# Antibody contacts on the AlpA surface

The target was AlpA, a putative DNA-binding transcriptional regulator from Actinomycetes; the sequence used may represent a single domain. Its binding site was a largely helical surface bordered by loops, and the binder was an antibody Fv. All structures and binding changes described here came from computation, and none was observed experimentally.

Target sequence: MAAATKSRPRPGYANTDQAAAYLGVAKQTLANWRSTGRGPKFSRRGRVVRYRWADLDAWMAGEQR

Starting Fv: VH: QVQLQQSGPELVRPGASVKISCKASGYDFELNVFNWVKQRPGQGLEWIGWIFAYYEYAKYNEKFKGKATLTVDKSSSTAFMQLSSLTSEDSAVYFCATRKYGGLDYWGQGTTVTVSS VL: DIVMTQAAFSNPVTLGTSASISCRSSKSLLNSDGNTELYWYLQRPGQSPQLLIYRVSNRFSGVPDRFSGSGSGTDFALRISRVEAEDVGVYYCGQGLYGRATFGTGTKLELK

Structure prediction before any mutation:
């Protein structure tokens, strides 16, 4: 797409602050979704939660509802 | 709390391009989603698109694809919108605004673009 | 595409009385996560828009409690109790589903 000519991060992960800002929800909302099995896919490594950007994009588009 | 200062008015010729800036101050620049909104004289608000500063990914209203290009410069804490191939239909006030919780919570003062033949 | 519909004018109001502004969406604004993505903005003459209400009924920081929002599904209202002179302007509803934004056509609030 012509609109995608600007720099874009490589596939990778967002932290909870970035995911919340990107999706337009509170961090507490993401935490609630994780605990109830709702929301975008996430991974956990110890105490650290991270989200793939592709999974956040899919959630925003309504593909994982 | 975020404050947004936009660049000054632009008088441009048809067929030219213009680049409008939106300098952000306040909390973490990279966590902002900058939206751009068009308002023609005496008319309503029309969403152009947004860019997430950290991810540098933009989403556009289909109507504005090919017309508007959104970018950010993290080092100067500034978001930009370039409008190309200007026509009289592009004469408007353009606002930048941040998104929080799905709404456009803080707005710049607006930048008037006048396309004169 | 979601269309947001508003009447162009409210009935003129007397200072100190109540006003109500309606907004209708062409599609339910209820997100599958339970949030309803409806927003209200005020644009006073010569000023930028400002957020008043987010997600139907939540007042944004600094917004007086005489502003309240209500509604569900496709039908929404903004109420202004005890209208003051500074409430004059154009009121826009907006939606935020699927990472997009769409504004209503705006309703002008006029005094008397």
């Amino acid at each position: 797409m012509a609109a995608a000519t600007k720099s874009r991060p490589r596939p990778g992960y967002a932290n909870t602050d970035q995911a919340a800002a990107y999706l337009g929800v509170a961090k507490q909302t993401l935490a609630n979704w994780r605990s109830t099995g709702r929301g975008p896919k996430f991974s956990r490594r110890g105490r650290v939660v991270r989200y793939r950007w592709a999974d956040l994009d899919a959630w925003m588009a309504g593909e994982q509802r | 709390q975020v404050q947004l200062q936009q660049s000054g008015p632009e008088l441009v010729r048809p067929g030219a391009s213009v680049k409008i800036s939106c300098k952000a101050s306040g909390y973490d620049f990279e966590l902002n989603v900058f939206n751009w909104v068009k308002q023609r004289p005496g008319q309503g608000l029309e969403w152009i698109g947004w860019i997430f500063a950290y991810y540098e990914y933009a989403k556009y209203n289909e109507k504005f694809k090919g017309k508007a290009t959104l970018t950010v410069d993290k080092s100067s804490s500034t978001a930009f919108m370039q409008l190309s191939s200007l026509t009289s239909e592009d004469s408007a006030v353009y606002f930048c605004a941040t998104r929080k919780y799905g709404g456009l919570d803080y707005w710049g003062q607006g930048t008037t673009v006048t396309v004169s033949s | 595409d979601i269309v947001m519909t508003q009447a162009a004018f409210s009935n003129p109001v007397t200072l100190g009385t109540s006003a109500s502004i309606s907004c209708r969406s062409s599609k339910s604004l209820l997100n599958s996560d339970g949030n309803t993505e409806l927003y209200w903005y005020l644009q006073r003459p010569g000023q930028s828009p400002q957020l008043l209400i987010y997600r139907v009924s939540n007042r944004f920081s600094g917004v007086p409690d005489r502003f309240s929002g209500s509604g569900s599904g496709t039908d929404f209202a903004l109420r202004i109790s005890r209208v003051e002179a500074e409430d004059v302007g154009v009121y826009y509803c907006g939606q935020g589903l699927y990472g997009r934004a769409t504004f209503g056509t705006g309703t002008k609030l006029e005094l008397k």

The prefixes H: and L: mark the binder's heavy and light chains, and unprefixed residues belong to the target. Numbering runs sequentially along each chain, following no antibody convention.

In the starting model, the CDR-H2 aromatics H:W50, H:F52, H:Y54, H:Y55 and H:Y57 gathered around Y22 and W53. H:L31 lay against D17, Q18 and A21, while CDR-H3 hydrogen-bonded to the backbone of Y22 and G24. The light chain reached G24, W33, R38 and R65. Each mutant was made from, and compared with, the best design so far, called the working design.

## CDR-H2 and CDR-L1

Predicted binding by the H:F52->H + H:Y55->F mutant trailed far behind that of the starting design. H:F52 had rested on A21, Y22 and W53, and H:Y55 on W53, but the mutant could not be placed reliably on the target. A smaller, more polar histidine may have suited that hydrophobic patch poorly, although the two substitutions were not tested separately.

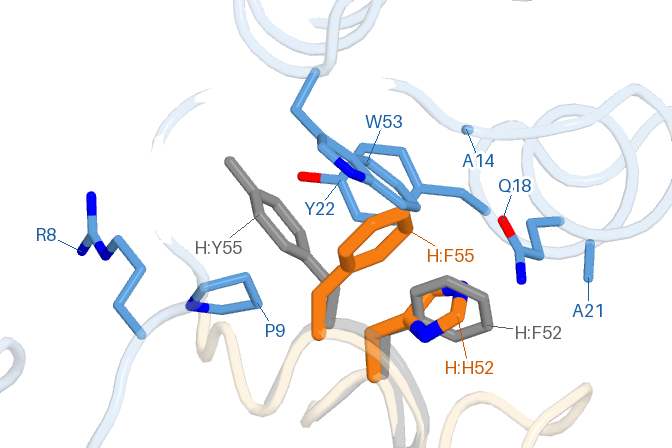
H:F52->H + H:Y55->F laid onto the earlier pose near A21, Y22 and W53, with old side chains gray, new ones orange and target residues blue. These views use one predicted model apiece and draw its polar contacts as dashes; a bond that most other predictions lack is treated as absent in the text.

The L:N31->Y mutant's modelled grip was about as tight as before. The asparagine in CDR-L1 had only grazed R65, whereas tyrosine lay against G62 and hydrogen-bonded to the backbone of W59 and G62. These extra contacts brought no evident benefit, and the substitution was not kept.

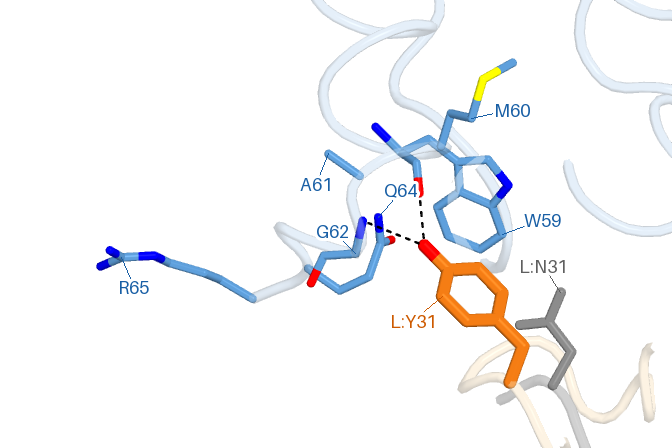
L:N31->Y beside W59, G62 and R65.

Carrying H:Y55->G + H:Y57->F, the binder roughly matched the working design in predicted binding. Glycine gave up the contact with W53, while H:F57 touched Y22 and W53 in place of R8 and Y22. The binder shifted, and H:G102 and L:R55 lost their hydrogen bonds to G24. The phenylalanine may have compensated by covering W53, but the pair was not retained.

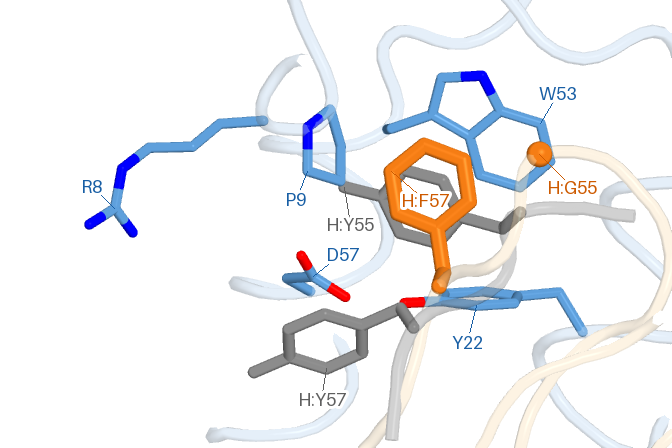
H:Y55->G + H:Y57->F near R8, Y22 and W53.

## The surface around A21, Y22 and G24

With H:R99->P, the binder was expected to bind far worse. This CDR-H3 arginine had donated a hydrogen bond to the backbone of Y22, and the mutant had no dependable docked arrangement. Proline cannot supply that bond, and its ring may also have distorted the loop.

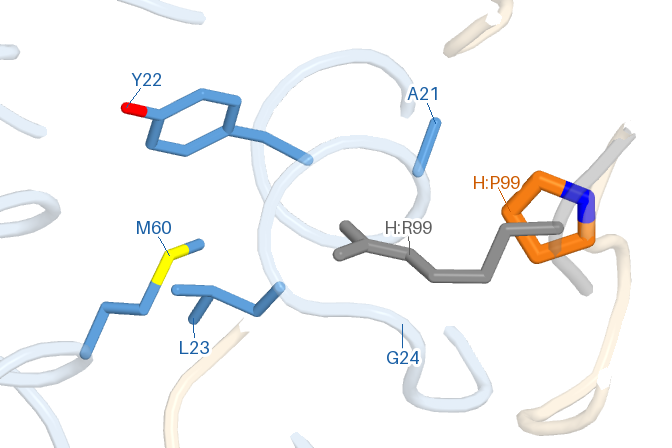
H:R99->P laid onto the earlier pose beside A21, Y22 and G24.

In brief, the prediction for H:F52->Y + L:Y98->G was much worse. No convincing binding position emerged. H:F52 had been seated on A21, Y22 and W53, whereas L:Y98 in CDR-L3 had only brushed M60, A61, G62 and R65. An added hydroxyl might have crowded the phenylalanine's site, but a glycine could equally have loosened CDR-L3, so the cause remained unresolved.

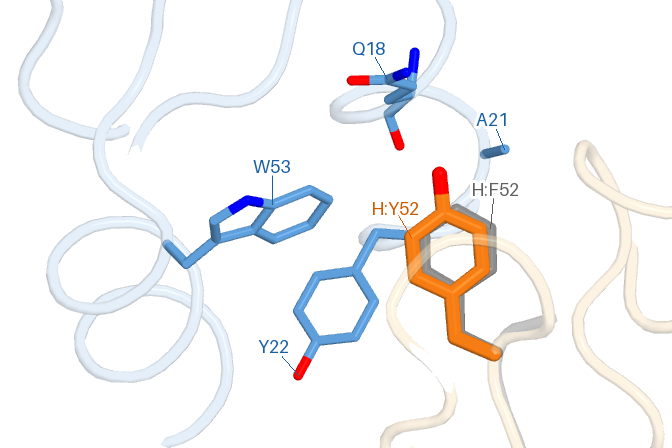
H:F52->Y laid onto the earlier pose among Q18, A21, Y22 and W53.

Computed binding by the H:Y101->I mutant resembled that of the working design. Both side chains made only glancing contact with G24, suggesting that this CDR-H3 position did not need an aromatic ring. The tyrosine stayed.

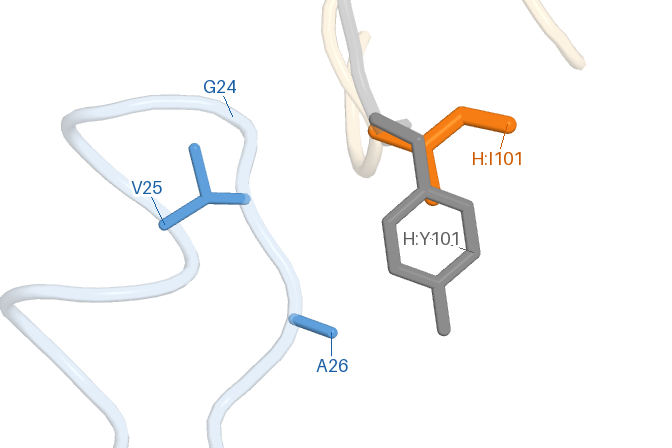
H:Y101->I near G24, V25 and A26.

## The Q18 patch

The H:L31->F mutant's predicted grip was far looser than before. Leucine in CDR-H1 had fitted against D17, Q18 and A21, and with phenylalanine the complex could no longer be modelled with confidence. Both residues are hydrophobic, so the likely difficulty was fitting a larger, rigid ring against the helix.

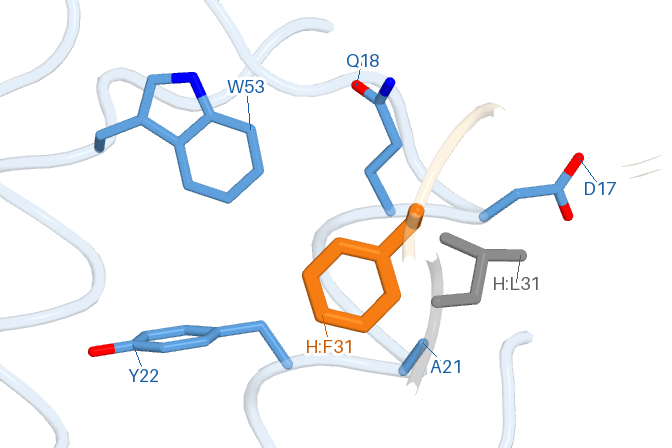
H:L31->F beside D17, Q18 and A21.

The binder carrying H:Y54->E underperformed the working design in predicted binding. Tyrosine had spanned Q18 and W53, but glutamate kept only Q18, and the backbone hydrogen bond between H:G102 and G24 disappeared. The light chain gained contacts with E63 and Q64, apparently too little to offset replacing an aromatic ring beside W53 with a charged group.

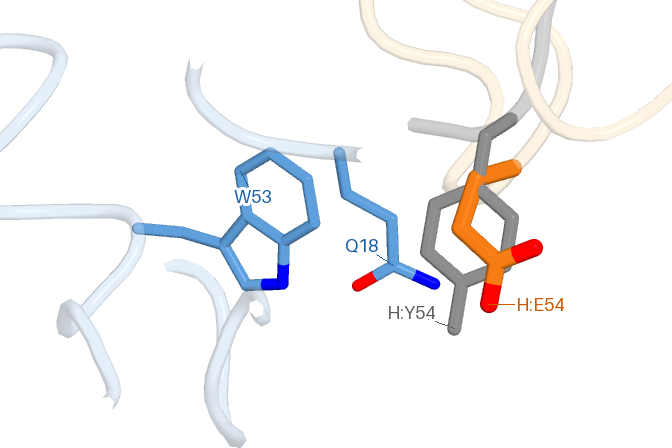
H:Y54->E beside Q18 and W53.

## CDR-H3 and the light-chain edge

Once H:G102->T was made, the binder was expected to bind better. Glycine had formed a backbone-to-backbone hydrogen bond with G24, yet threonine had no persistent target contact, so the contacts did not explain the gain. A β-branched residue might have steadied CDR-H3 by restricting its backbone. This mutant became the working design.

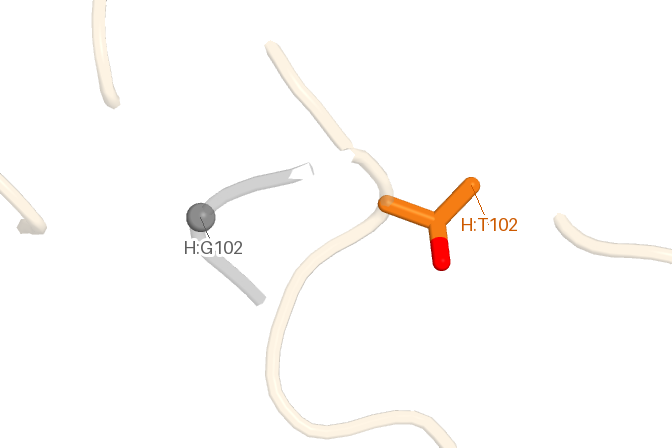
H:G102->T, with the old binder laid onto the new pose and no target residue close enough to be drawn.

In a word, the prediction for L:D33->Y + L:G34->L was worse. Aspartate had touched W33, and tyrosine extended that contact to V25 and W59; position L:34 stayed clear of the target with either residue. L:Y98 gained a contact with Q64, while H:E56 lost a backbone hydrogen bond to S7 present in the working design. Replacing glycine may have strained CDR-L1, though neither substitution was isolated.

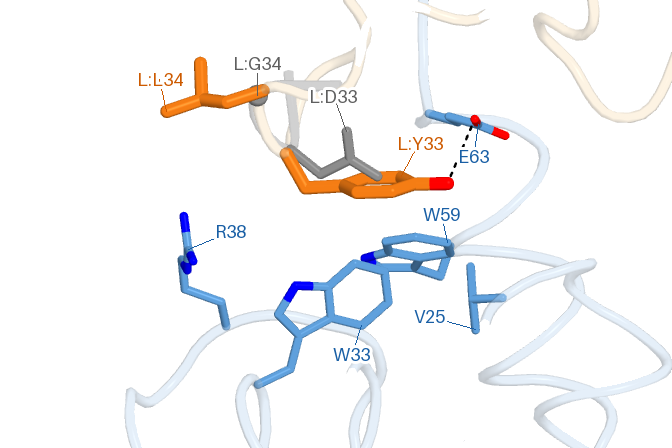
L:D33->Y + L:G34->L near V25, W33 and W59.

Modelled binding by the H:R99->Q + L:N31->R mutant fell far short of the working design's. H:R99 had hydrogen-bonded to the backbone of A21 and Y22, whereas the shorter, neutral glutamine merely skimmed G24. L:R31 traded a faint contact with R65 for faint ones with L23, V25, W33 and W59. The binder shifted, gaining a hydrogen bond to E63 and losing the one to S7. Together with the proline result, this suggested that H:R99 was an anchor, although L:R31 may have contributed to the loss.

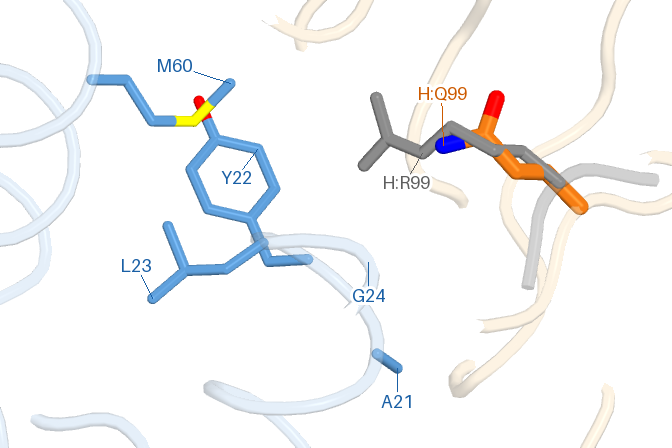
H:R99->Q beside A21, Y22 and G24.

## Around W53, Y22 and the neighbouring loops

The H:Y55->W mutant's computed grip was essentially unchanged. In the working design, tyrosine hydrogen-bonded to R10 and lay against R10, P11, Y22 and W53. Tryptophan kept Y22 and W53 and reached P9, Y13, A14 and L56, but the binder moved. H:Y57 gained P9 and W53, and H:Y54 bonded to the Y13 backbone, while H:F52 and H:Y54 left W53 and the S7 bond was lost. Gains and losses seemed to cancel, and the substitution was not adopted.

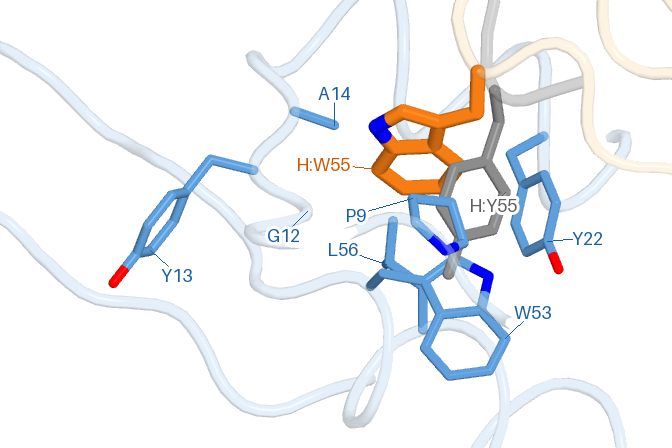
H:Y55->W among P9, Y13, Y22, W53 and L56.

Bearing H:W50->L + H:Y57->I, the binder greatly underperformed the working design in the prediction, and its placement became uncertain. Both rings had contacted Y22, and H:W50 had also covered M60. Smaller aliphatic side chains probably could not reproduce those broad surfaces, but the individual costs were unknown.

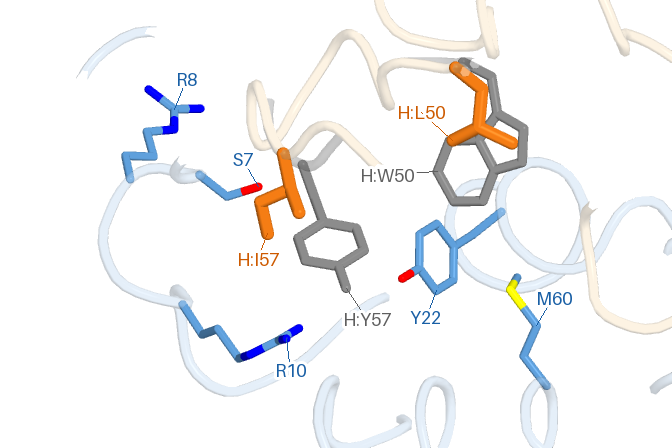
H:W50->L + H:Y57->I laid onto the earlier pose near Y22 and M60.

With H:N32->L + H:Y55->R, the binder was expected to bind better. Arginine gave up the tyrosine's contacts with R10 and P11, but hydrogen-bonded to Y22, lay against W53 and formed a salt bridge with D57. The S7 bond was again lost. Its long chain and positive tip plausibly suited an aromatic surface next to an acid. Position H:32 in CDR-H1 had no lasting target contact before or after, though an indirect contribution could not be excluded. Both substitutions entered the working design.

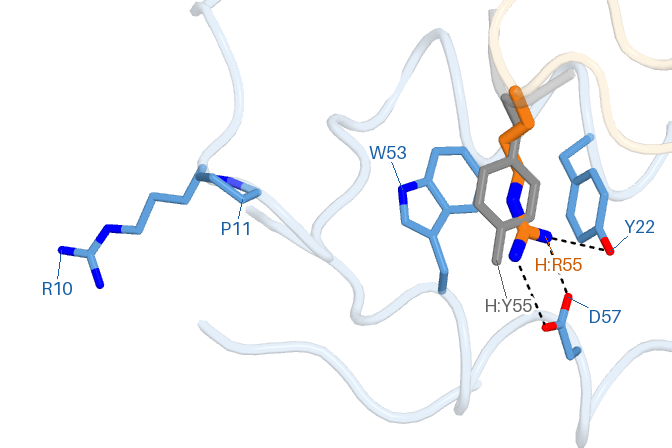
H:Y55->R near R10, Y22, W53 and D57.

In a word, the predicted effect of L:R55->T was neutral. This CDR-L2 arginine had hydrogen-bonded to the G24 backbone, while threonine made no stable contact. The bond therefore appeared dispensable, but the working design kept its arginine.

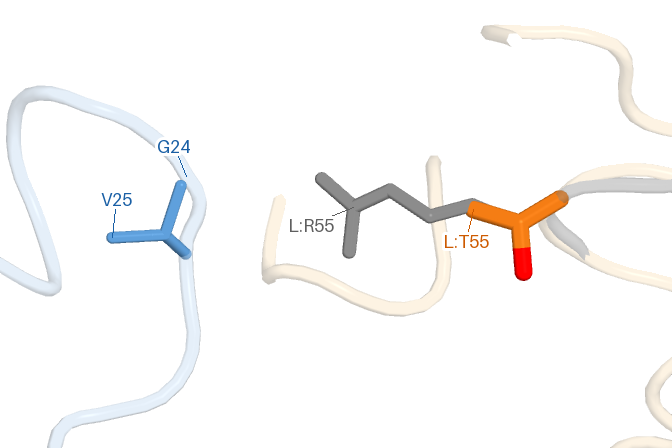
L:R55->T near G24 and V25.

## What AlpA wants from a binder

The best design overall carried H:N32->L + H:Y55->R + H:G102->T. It was predicted to bind far better than the starting Fv, with a confidently modelled interface.

Final Fv: VH: QVQLQQSGPELVRPGASVKISCKASGYDFELLVFNWVKQRPGQGLEWIGWIFAYREYAKYNEKFKGKATLTVDKSSSTAFMQLSSLTSEDSAVYFCATRKYTGLDYWGQGTTVTVSS VL: DIVMTQAAFSNPVTLGTSASISCRSSKSLLNSDGNTELYWYLQRPGQSPQLLIYRVSNRFSGVPDRFSGSGSGTDFALRISRVEAEDVGVYYCGQGLYGRATFGTGTKLELK

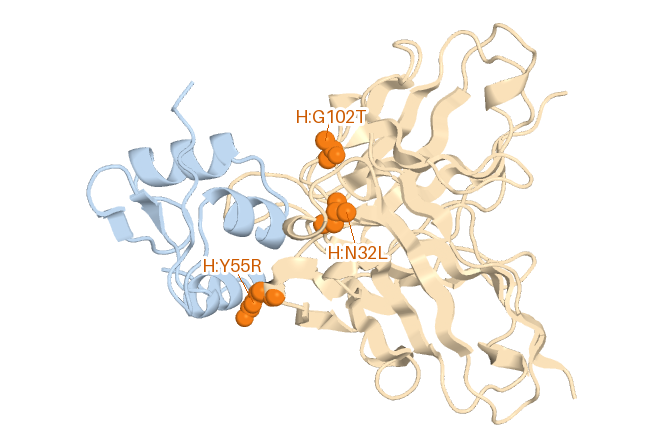
The final complex, with the target pale blue, the binder pale orange and side chains that differ from the start shown as orange spheres.

The predictions favored an aromatic cluster around Y22 and W53: tryptophan at H:50, phenylalanine at H:52, tyrosine at H:54 and a ring at H:57, although only H:54 was varied alone. They also favored leucine at H:31 against the Q18 helix, arginine at H:99 to bond with the backbone of A21 and Y22, and threonine at H:102. Position H:55 was more tolerant, with the best result coming from an arginine that reached D57, accompanied by leucine at H:32.

The predictions argued against a bulky ring at H:31, an acid at H:54, replacing H:R99, and the combinations that altered H:F52 or removed the H:50 and H:57 rings. Hydrogen bonds to G24 appeared expendable, and extra CDR-L1 contacts brought no predicted gain, so the model favored preserving the heavy-chain fit over enlarging the light-chain edge.